# Substitutions in a minibinder against a HAD family hydrolase

The target is a HAD family hydrolase from Planctomycetia.

Target sequence: MLILDIDETLLHATVQTLAHSPDCRIGPYVVYLRPYFTEFLEQTSQLFKLALWSSSSPDYVQAIVSQIIPASVSLEFAWSRDRCITRFDPEWQSYYYVKDLRKVKRCGYDLNRTLIVDDTPRKLERNYGNAIYVTPWFGDDRHDNELQRLAAYLPKLCGEPNLRRIEKRYWKNSGQF

Starting binder sequence: QKSSEKDLDEIEEEFDEFLDKIDEEFDKVLKEFRSSGSSSSSAARRALRKLWRQYIQALQEFQNFYNANF

Modelled complex:
């Protein structure tokens, strides 16, 4: 299974229009799709059971699913903020969200066969051997190739019985991806 | 390989148990903080800092142990 973050990973939603035209609009937000967005989702859906997990509101996530995710792409689930746990950082006096894969395990998924992609390492701090980190995208680099490189990397993982035992922290450096 | 897989299962169980304990202590301290108001905020803040340090140390130790078994 492949669990994908939404914002700054697959797309960028913002109130202020950038120097180029947005791809669509959701409520108060203009939305920019990361280069290779459709191809990435269609290709990875053939290799993995796909899911979304965002720390955004339920209404926003449902709008992304209904209006932006290609109709050809089937999702196991689309989780939002209410499935995250909240932690307090006393040094910054701020709350942050964590995507704890124990919630995925409790739904009957095998974590040895589960990958999770996010741009924010802190959101994945409770997970081991499952994480793939991507560079955050803010809609301004129209020549970004992160999703294309990730789509080329992920097929190399499909044959492995335990994905947690595979080094993935430096996936762009070790495999010229 | 079989022994390596068993070792990862044991590590996961230890980490899950630790997270359950820390989550319980966080919930307890947050409940006491909310129910006591501002008069106990410094004691609750010290307890949160202690739990935070334990939590961060455990995350780092677990990640180090996991990486050593790659």
């Amino acid at each position: 299974m492949l669990i994908l973050d939404i914002d700054e990973t697959l797309l960028h939603a913002t109130v202020q229009t950038l120097a180029h035209s947005p791809d669509c609009r959701i409520g108060p937000y203009v939305v920019y799709l990361r280069p290779y967005f459709t191809e990435f989702l269609e290709q990875t859906s053939q290799l993995f059971k796909l899911a979304l997990w965002s720390s955004s509101s339920p209404d926003y996530v449902q709008a992304i699913v209904s209006q932006i995710i290609p109709a050809s792409v089937s999702l196991e689930f689309a989780w939002s903020r209410d499935r995250c746990i909240t932690r307090f950082d006393p040094e910054w006096q701020s709350y942050y969200y964590v995507k704890d894969l124990r919630k995925v395990k409790r739904c009957g998924y095998d974590l040895n066969r589960t990958l999770i992609v996010d741009d924010t390492p802190r959101k994945l701090e409770r997970n081991y051997g499952n994480a793939i980190y991507v560079t955050p995208w803010f809609g301004d680099d129209r020549h970004d190739n992160e999703l294309q490189r990730l789509a080329a990397y992920l097929p190399k993982l499909c044959g492995e019985p335990n994905l947690r035992r595979i080094e993935k922290r430096y996936w762009k450096n070790s495999g010229q991806f | 390989q079989k022994s390596s897989e068993k070792d990862l299962d044991e590590i996961e169980e230890e980490f899950d148990e630790f997270l359950d304990k820390i989550d319980e202590e966080f919930d307890k301290v947050l409940k006491e903080f909310r129910s006591s108001g501002s008069s106990s905020s410094s004691a609750a803040r010290r307890a949160l800092r202690k739990l935070w340090r334990q939590y961060i140390q455990a995350l780092q130790e677990f990640q180090n142990f996991y990486n050593a078994n790659f």

All structures and binding outcomes here are computed predictions, not measurements.

## 1. Asp20Gln/Trp52Asn/Tyr55Asp/Tyr66Glu

What would you expect if the binder carried Asp20Gln/Trp52Asn/Tyr55Asp/Tyr66Glu?

Expect far weaker binding, with no reliable pose. The starting design, which remains the running best, bridges Asp20 to target Arg102. Its Trp52 lies against target Phe88, Asp89, Pro90 and Tyr96, Tyr55 against target Glu125 and Arg126, and Tyr66 against target Tyr128, Gly129 and Arg164. Losing these aromatic rings together probably removes too much packing.

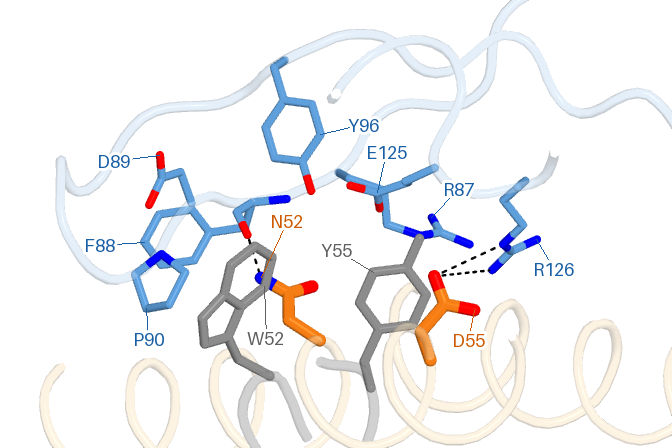
Tyr55Asp/Trp52Asn near target Pro90, Tyr96 and Glu125, with old side chains gray, new ones orange and target residues blue. Only one of the repeated predictions is pictured each time, with dashes for its possible hydrogen bonds; the discussion ignores those that don't recur across predictions.

## 2. Glu5Phe/Leu8Phe/Asp20His/Tyr55Arg

Can the Glu5Phe/Leu8Phe/Asp20His/Tyr55Arg variant out-bind the running best?

No, it is predicted to roughly tie, and is set aside. Arg55 forms a salt bridge with target Glu125 but sits near the like charges of target Arg87 and Arg126. Phe8 reaches target Arg164, while binder positions 5 and 20 lose their contacts. Gains and losses may cancel.

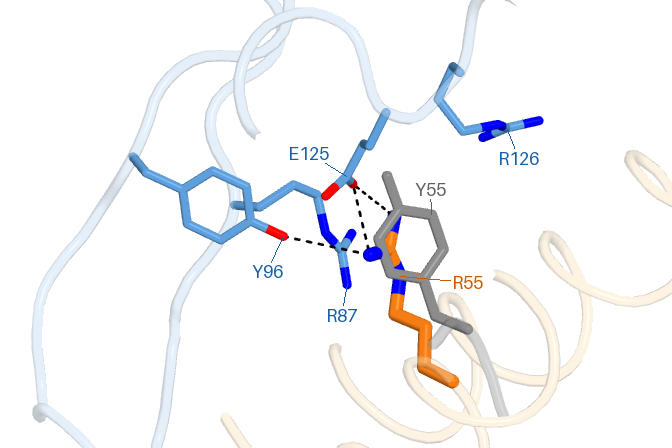
Tyr55Arg among target Arg87, Tyr96, Glu125 and Arg126.

## 3. Glu12Trp/Leu19Asp/Trp52Leu/Phe70Ala

After Glu12Trp/Leu19Asp/Trp52Leu/Phe70Ala, does the binder attach better than before?

No, it is predicted to attach far less well, and its placement is uncertain. It gives up Glu12's salt bridge to target Arg164, Leu19's packing against target Arg102 and Arg126, and two aromatic side chains. Any of these could contribute.

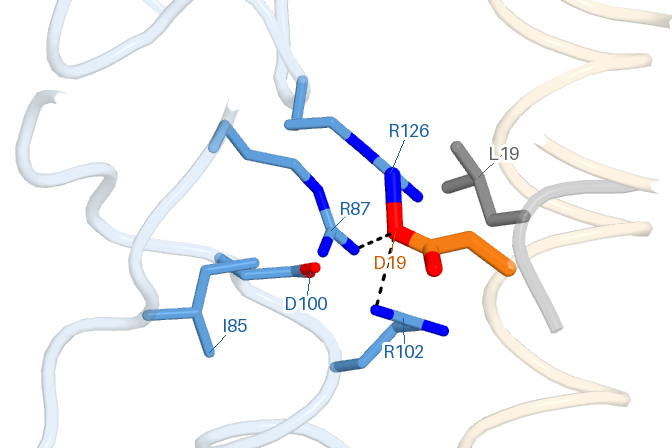
Leu19Asp near target Asp100, Arg102 and Arg126.

## 4. Ser4Thr/Asp16Leu

Does Ser4Thr/Asp16Leu represent an improvement in binding?

Yes, a predicted improvement, and it becomes the running best. On the binder's first helix, position 16 trades a salt bridge to target Lys105 for packing against target Arg126 as well as Arg102. Arginine's hydrocarbon stem can accommodate a nonpolar neighbor. Thr4 only grazes target Arg165, which suggests a role for the leucine, though neither substitution is tested alone.

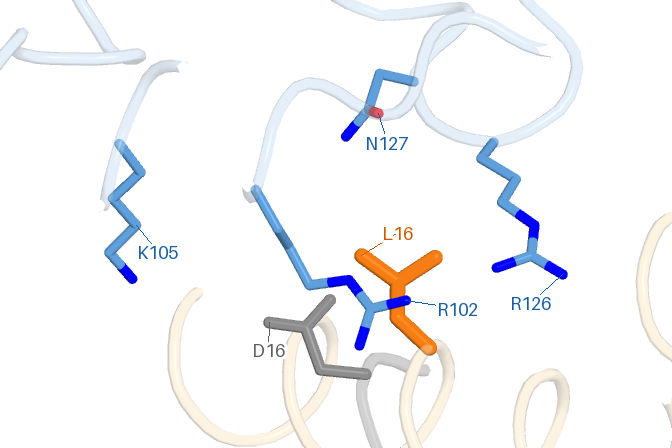
Asp16Leu beside target Arg102, Lys105 and Arg126.

## 5. Glu12Gln/Leu19Phe

What would you expect from Glu12Gln/Leu19Phe?

Expect weaker binding. Gln12 replaces the salt bridge to target Arg164 with hydrogen bonds to that residue and target Asn130. Phe19 still meets target Arg126, but binder Leu16 and Asp20 lose it. The missing charge, the added bulk or both may be responsible.

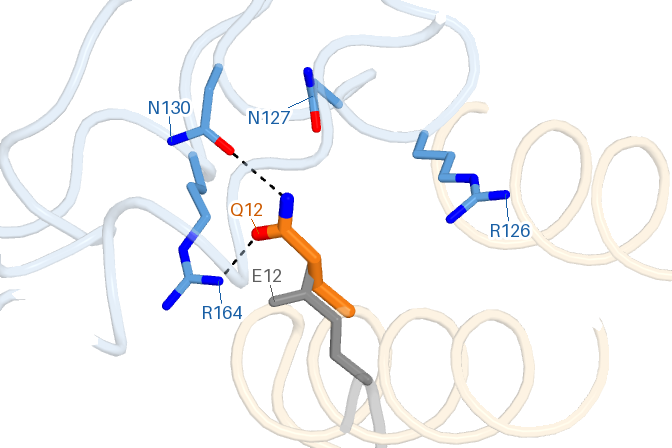
Glu12Gln near target Asn130 and Arg164.

## 6. Leu19Ala/Phe70Gln

Can Leu19Ala/Phe70Gln out-bind the running best?

Yes, it is predicted to, and both substitutions carry forward. At the binder's C-terminus, Phe70 only brushes target Arg165. Gln70 rests against it and hydrogen-bonds to target Arg169 and the backbone of target Arg164 and Ile166. An amide both donates and accepts hydrogen bonds, which may outweigh Ala19's reduced contact with target Arg126.

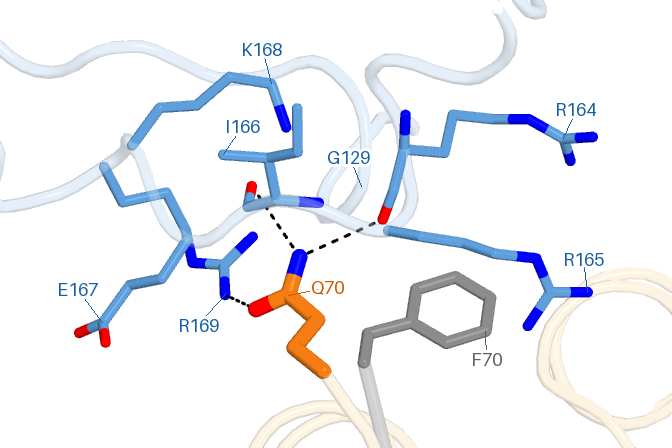
Phe70Gln near target Arg164, Ile166 and Arg169, with the old binder laid onto the new pose.

## 7. Asp23Gln/Gln70Tyr

Does the binder attach better after Asp23Gln/Gln70Tyr?

No, modelled attachment is far weaker. Neutral Gln23 cannot keep aspartate's salt bridges to target Arg87 and Arg126, though it still contacts both. Tyr70 stays against target Arg165 but loses glutamine's hydrogen bonds. Both losses plausibly matter.

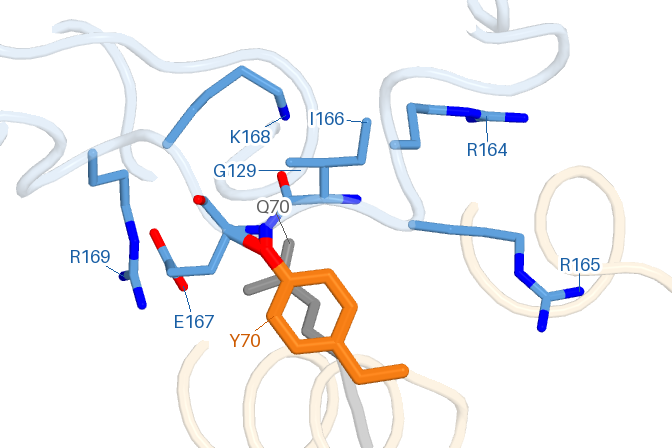
Gln70Tyr beside target Arg165, Ile166 and Arg169.

## 8. Asp20Arg/Leu48Met

Is Asp20Arg/Leu48Met an improvement in binding?

No, it is a large predicted regression. Arg20 puts a positive charge beside target Arg102, where aspartate forms a salt bridge, so repulsion is a likely cost. On the binder's second helix, Met48 also loses leucine's contact with target Phe88 and Pro90.

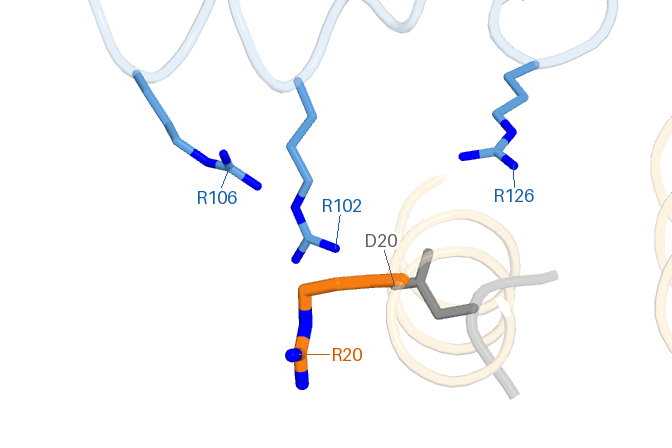
Asp20Arg near target Arg102, Arg106 and Arg126.

## 9. Leu8Met/Glu12Asn/Asp20Glu/Tyr55His

What would you expect if Leu8Met/Glu12Asn/Asp20Glu/Tyr55His were applied?

Expect much weaker binding. Asn12 lacks the charge that pairs with target Arg164, and His55 may not reach target Glu125 as tyrosine does. With no dependable model of the complex, these remain guesses, and the milder-looking substitutions cannot be cleared.

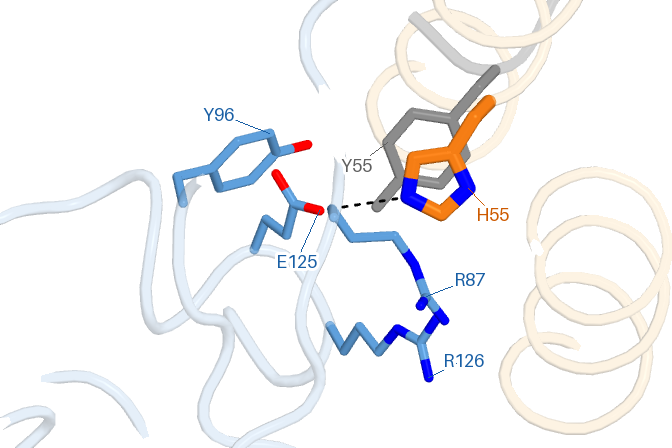
Tyr55His near target Tyr96, Glu125 and Arg126.

## 10. Leu8Phe/Arg49Lys/Trp52His/Asn67Ile

Can Leu8Phe/Arg49Lys/Trp52His/Asn67Ile beat the running best?

No, computed binding is about equal, and the variant is not kept. Phe8 still meets target Arg165, and Lys49 target Pro90. The smaller ring of His52 holds target Asp89 and Pro90 but loses Tyr96, while Ile67 gives up a hydrogen bond to target Tyr128. Enough packing apparently survives.

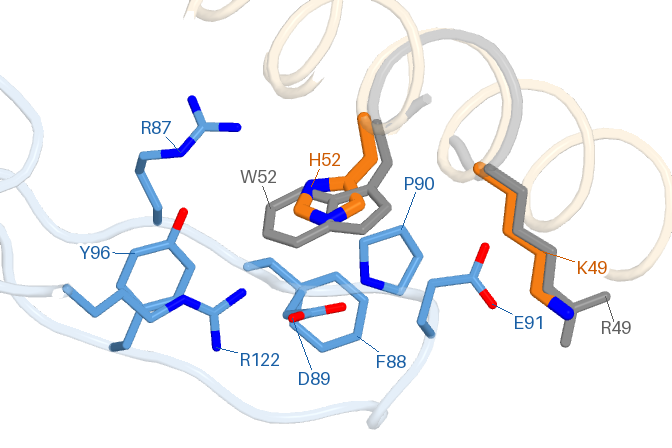
Trp52His/Arg49Lys near target Asp89, Pro90 and Tyr96.

## 11. Leu16Ile/Phe26Trp/Arg49Asp/Gln70Arg

With Leu16Ile/Phe26Trp/Arg49Asp/Gln70Arg, does the binder attach better than before?

No, predicted attachment is far poorer. Ile16 loses target Arg126, Trp26 shifts from target Pro90 to Phe88, and Asp49 hardly reaches target Pro90. Arg70 gains a salt bridge to target Glu167 but approaches the positive target Lys168 and Arg169. Lost packing and repulsion may add up.

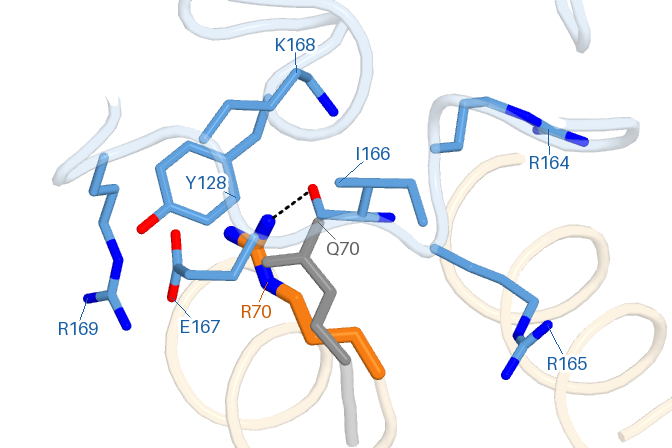
Gln70Arg beside target Glu167, Lys168 and Arg169.

## 12. Phe26Tyr/Tyr66Gln

Does Phe26Tyr/Tyr66Gln improve binding?

No, the prediction is a large regression. Tyr26 and Gln66 hydrogen-bond to the target backbone at Phe88 and Gly129, respectively, but lose packing against target Pro90 and Arg164. The new hydrogen bonds seem a poor exchange for those aromatic contacts.

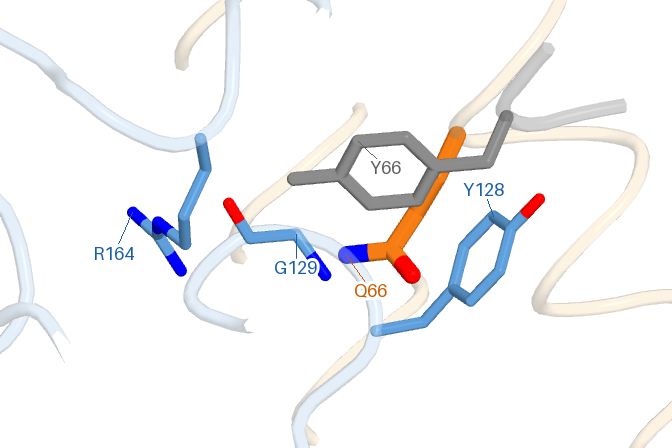
Tyr66Gln near target Tyr128, Gly129 and Arg164.

## 13. Glu12Asp/Asp20Asn

What should you expect from Glu12Asp/Asp20Asn?

Expect far weaker binding. Asp12 keeps the salt bridge to target Arg164, whereas neutral Asn20 only skims target Arg102, and binder Phe26 leaves target Pro90. The lost bridge at position 20 may contribute, but variant 2 loses it and ties, so the contacts do not fully explain the drop.

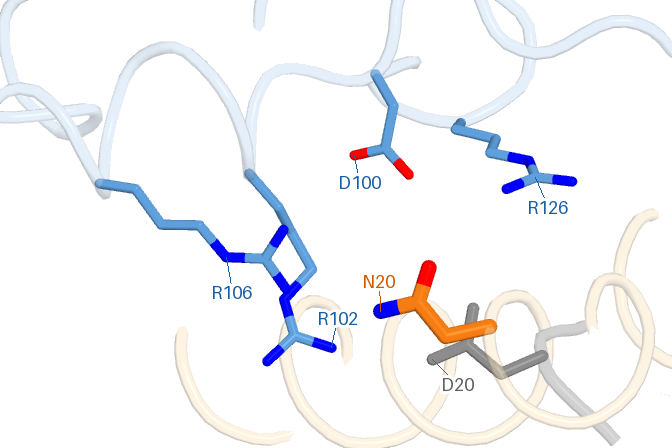
Asp20Asn near target Asp100, Arg102 and Arg126.

## 14. Leu8Asp/Leu16Ile

Can the Leu8Asp/Leu16Ile variant out-bind the running best?

No, it is predicted to fall far short, with no clear binding arrangement. Asp8 removes nonpolar surface that meets target Arg165. Ile16 branches closer to the backbone than leucine and may fit target Arg102 and Arg126 less well, as variant 11 also suggests.

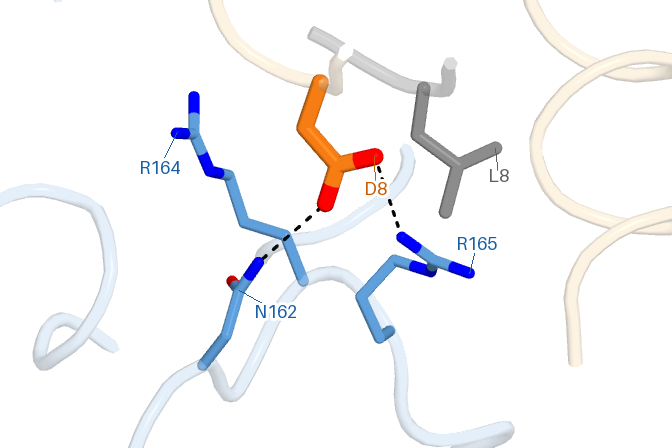
Leu8Asp near target Asn162, Arg164 and Arg165.

## 15. Leu8Ile/Asp20Gly/Asp23Glu/Tyr66Asp

Would you say the binder attaches better after Leu8Ile/Asp20Gly/Asp23Glu/Tyr66Asp?

No, it is computed to attach far less well, and cannot be reliably placed. Gly20 cannot bridge to target Arg102 and may loosen the helix, while Asp66 lacks the ring that covers target Tyr128. The share of each substitution is unknown.

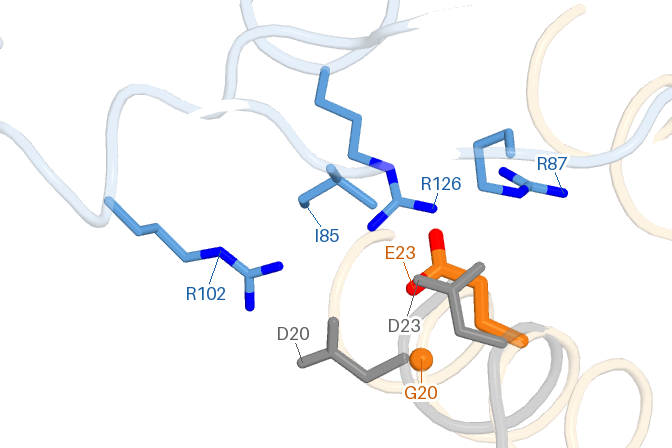
Asp23Glu/Asp20Gly near target Arg87, Arg102 and Arg126, with the variant laid onto the earlier design's pose.

## 16. Glu5Asp/Glu13Asp/Arg49Lys/Phe62Tyr

Does Glu5Asp/Glu13Asp/Arg49Lys/Phe62Tyr represent an improvement?

Yes, predicted binding improves, making this the running best. Tyr62 keeps phenylalanine's packing against target Tyr128 and adds hydrogen bonds to the target backbone at Arg126 and Tyr128. Where Glu5 has no lasting contact, Asp5 bridges to target Arg165 and hydrogen-bonds to target Asn162. Asp13 makes no steady contact and Lys49 stays on target Pro90. The added polar contacts plausibly help, though none is isolated.

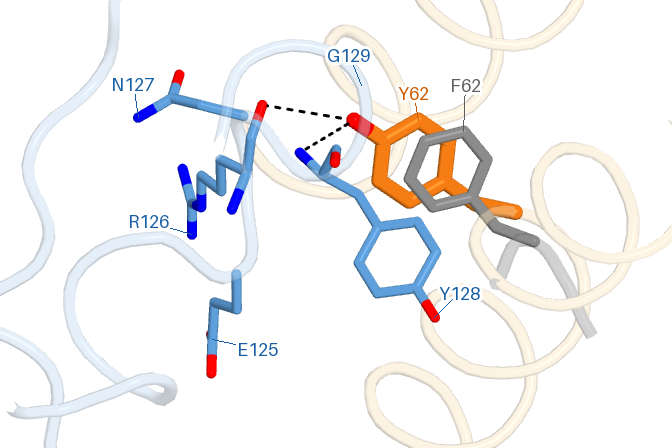
Phe62Tyr beside target Arg126 and Tyr128.

## 17. Glu17Asp/Leu59Val

What would you expect with Glu17Asp/Leu59Val?

Expect weaker binding. The shorter Val59 scarcely reaches target Glu125, and binder Phe26 and Leu48 lose target Pro90. Binder position 17 has no steady contact either way, so reduced packing is a likely cause, though aspartate could also weaken the helix.

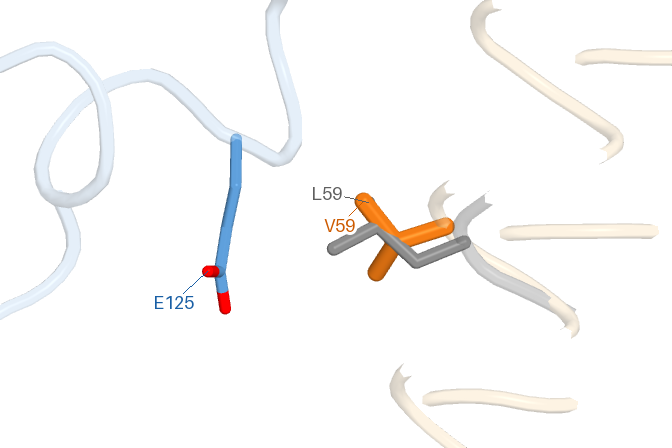
Leu59Val beside target Glu125.

## What the predictions favor

The overall best is variant 16, which carries Ser4Thr/Glu5Asp/Glu13Asp/Asp16Leu/Leu19Ala/Arg49Lys/Phe62Tyr/Phe70Gln. It is predicted to bind far better than the start, with a confidently modelled interface.

Final binder sequence: QKSTDKDLDEIEDEFLEFADKIDEEFDKVLKEFRSSGSSSSSAARRALKKLWRQYIQALQEYQNFYNANQ

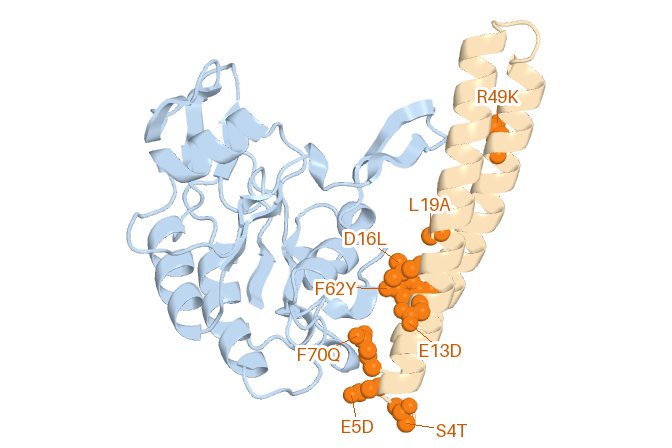
The whole final complex, target pale blue and binder pale orange, with side chains that differ from the start as orange spheres.

Every variant combines substitutions, so preferences at single positions are inferences. Along the first helix, the predictions favor acids facing the target's arginines: binder Asp5 for Arg165, Asp9 and Glu12 for Arg164, Asp20 for Arg102, and Asp23 for Arg87 and Arg126. Between these acids, they favor leucine at 16 and nonpolar packing at 8, while alanine suffices at 19.

Around target Phe88 and Pro90, they favor the hydrophobic binder residues Phe26, Leu48 and Trp52. Along target Glu125 to Gly129, they favor binder Tyr55, Leu59, Tyr62 and Tyr66, which together combine packing with hydrogen bonds. At the binder's tip, Gln70 supplies an amide for the target's backbone.

The predictions discourage neutralizing or reversing the interface acids, replacing binder Tyr66 with a smaller polar residue, and swapping leucine for isoleucine at 16 or valine at 59. Some latitude remains, since binder His52 and Arg55 each appear in a tie. New hydrogen bonds look most useful when the existing packing and salt bridges survive alongside them.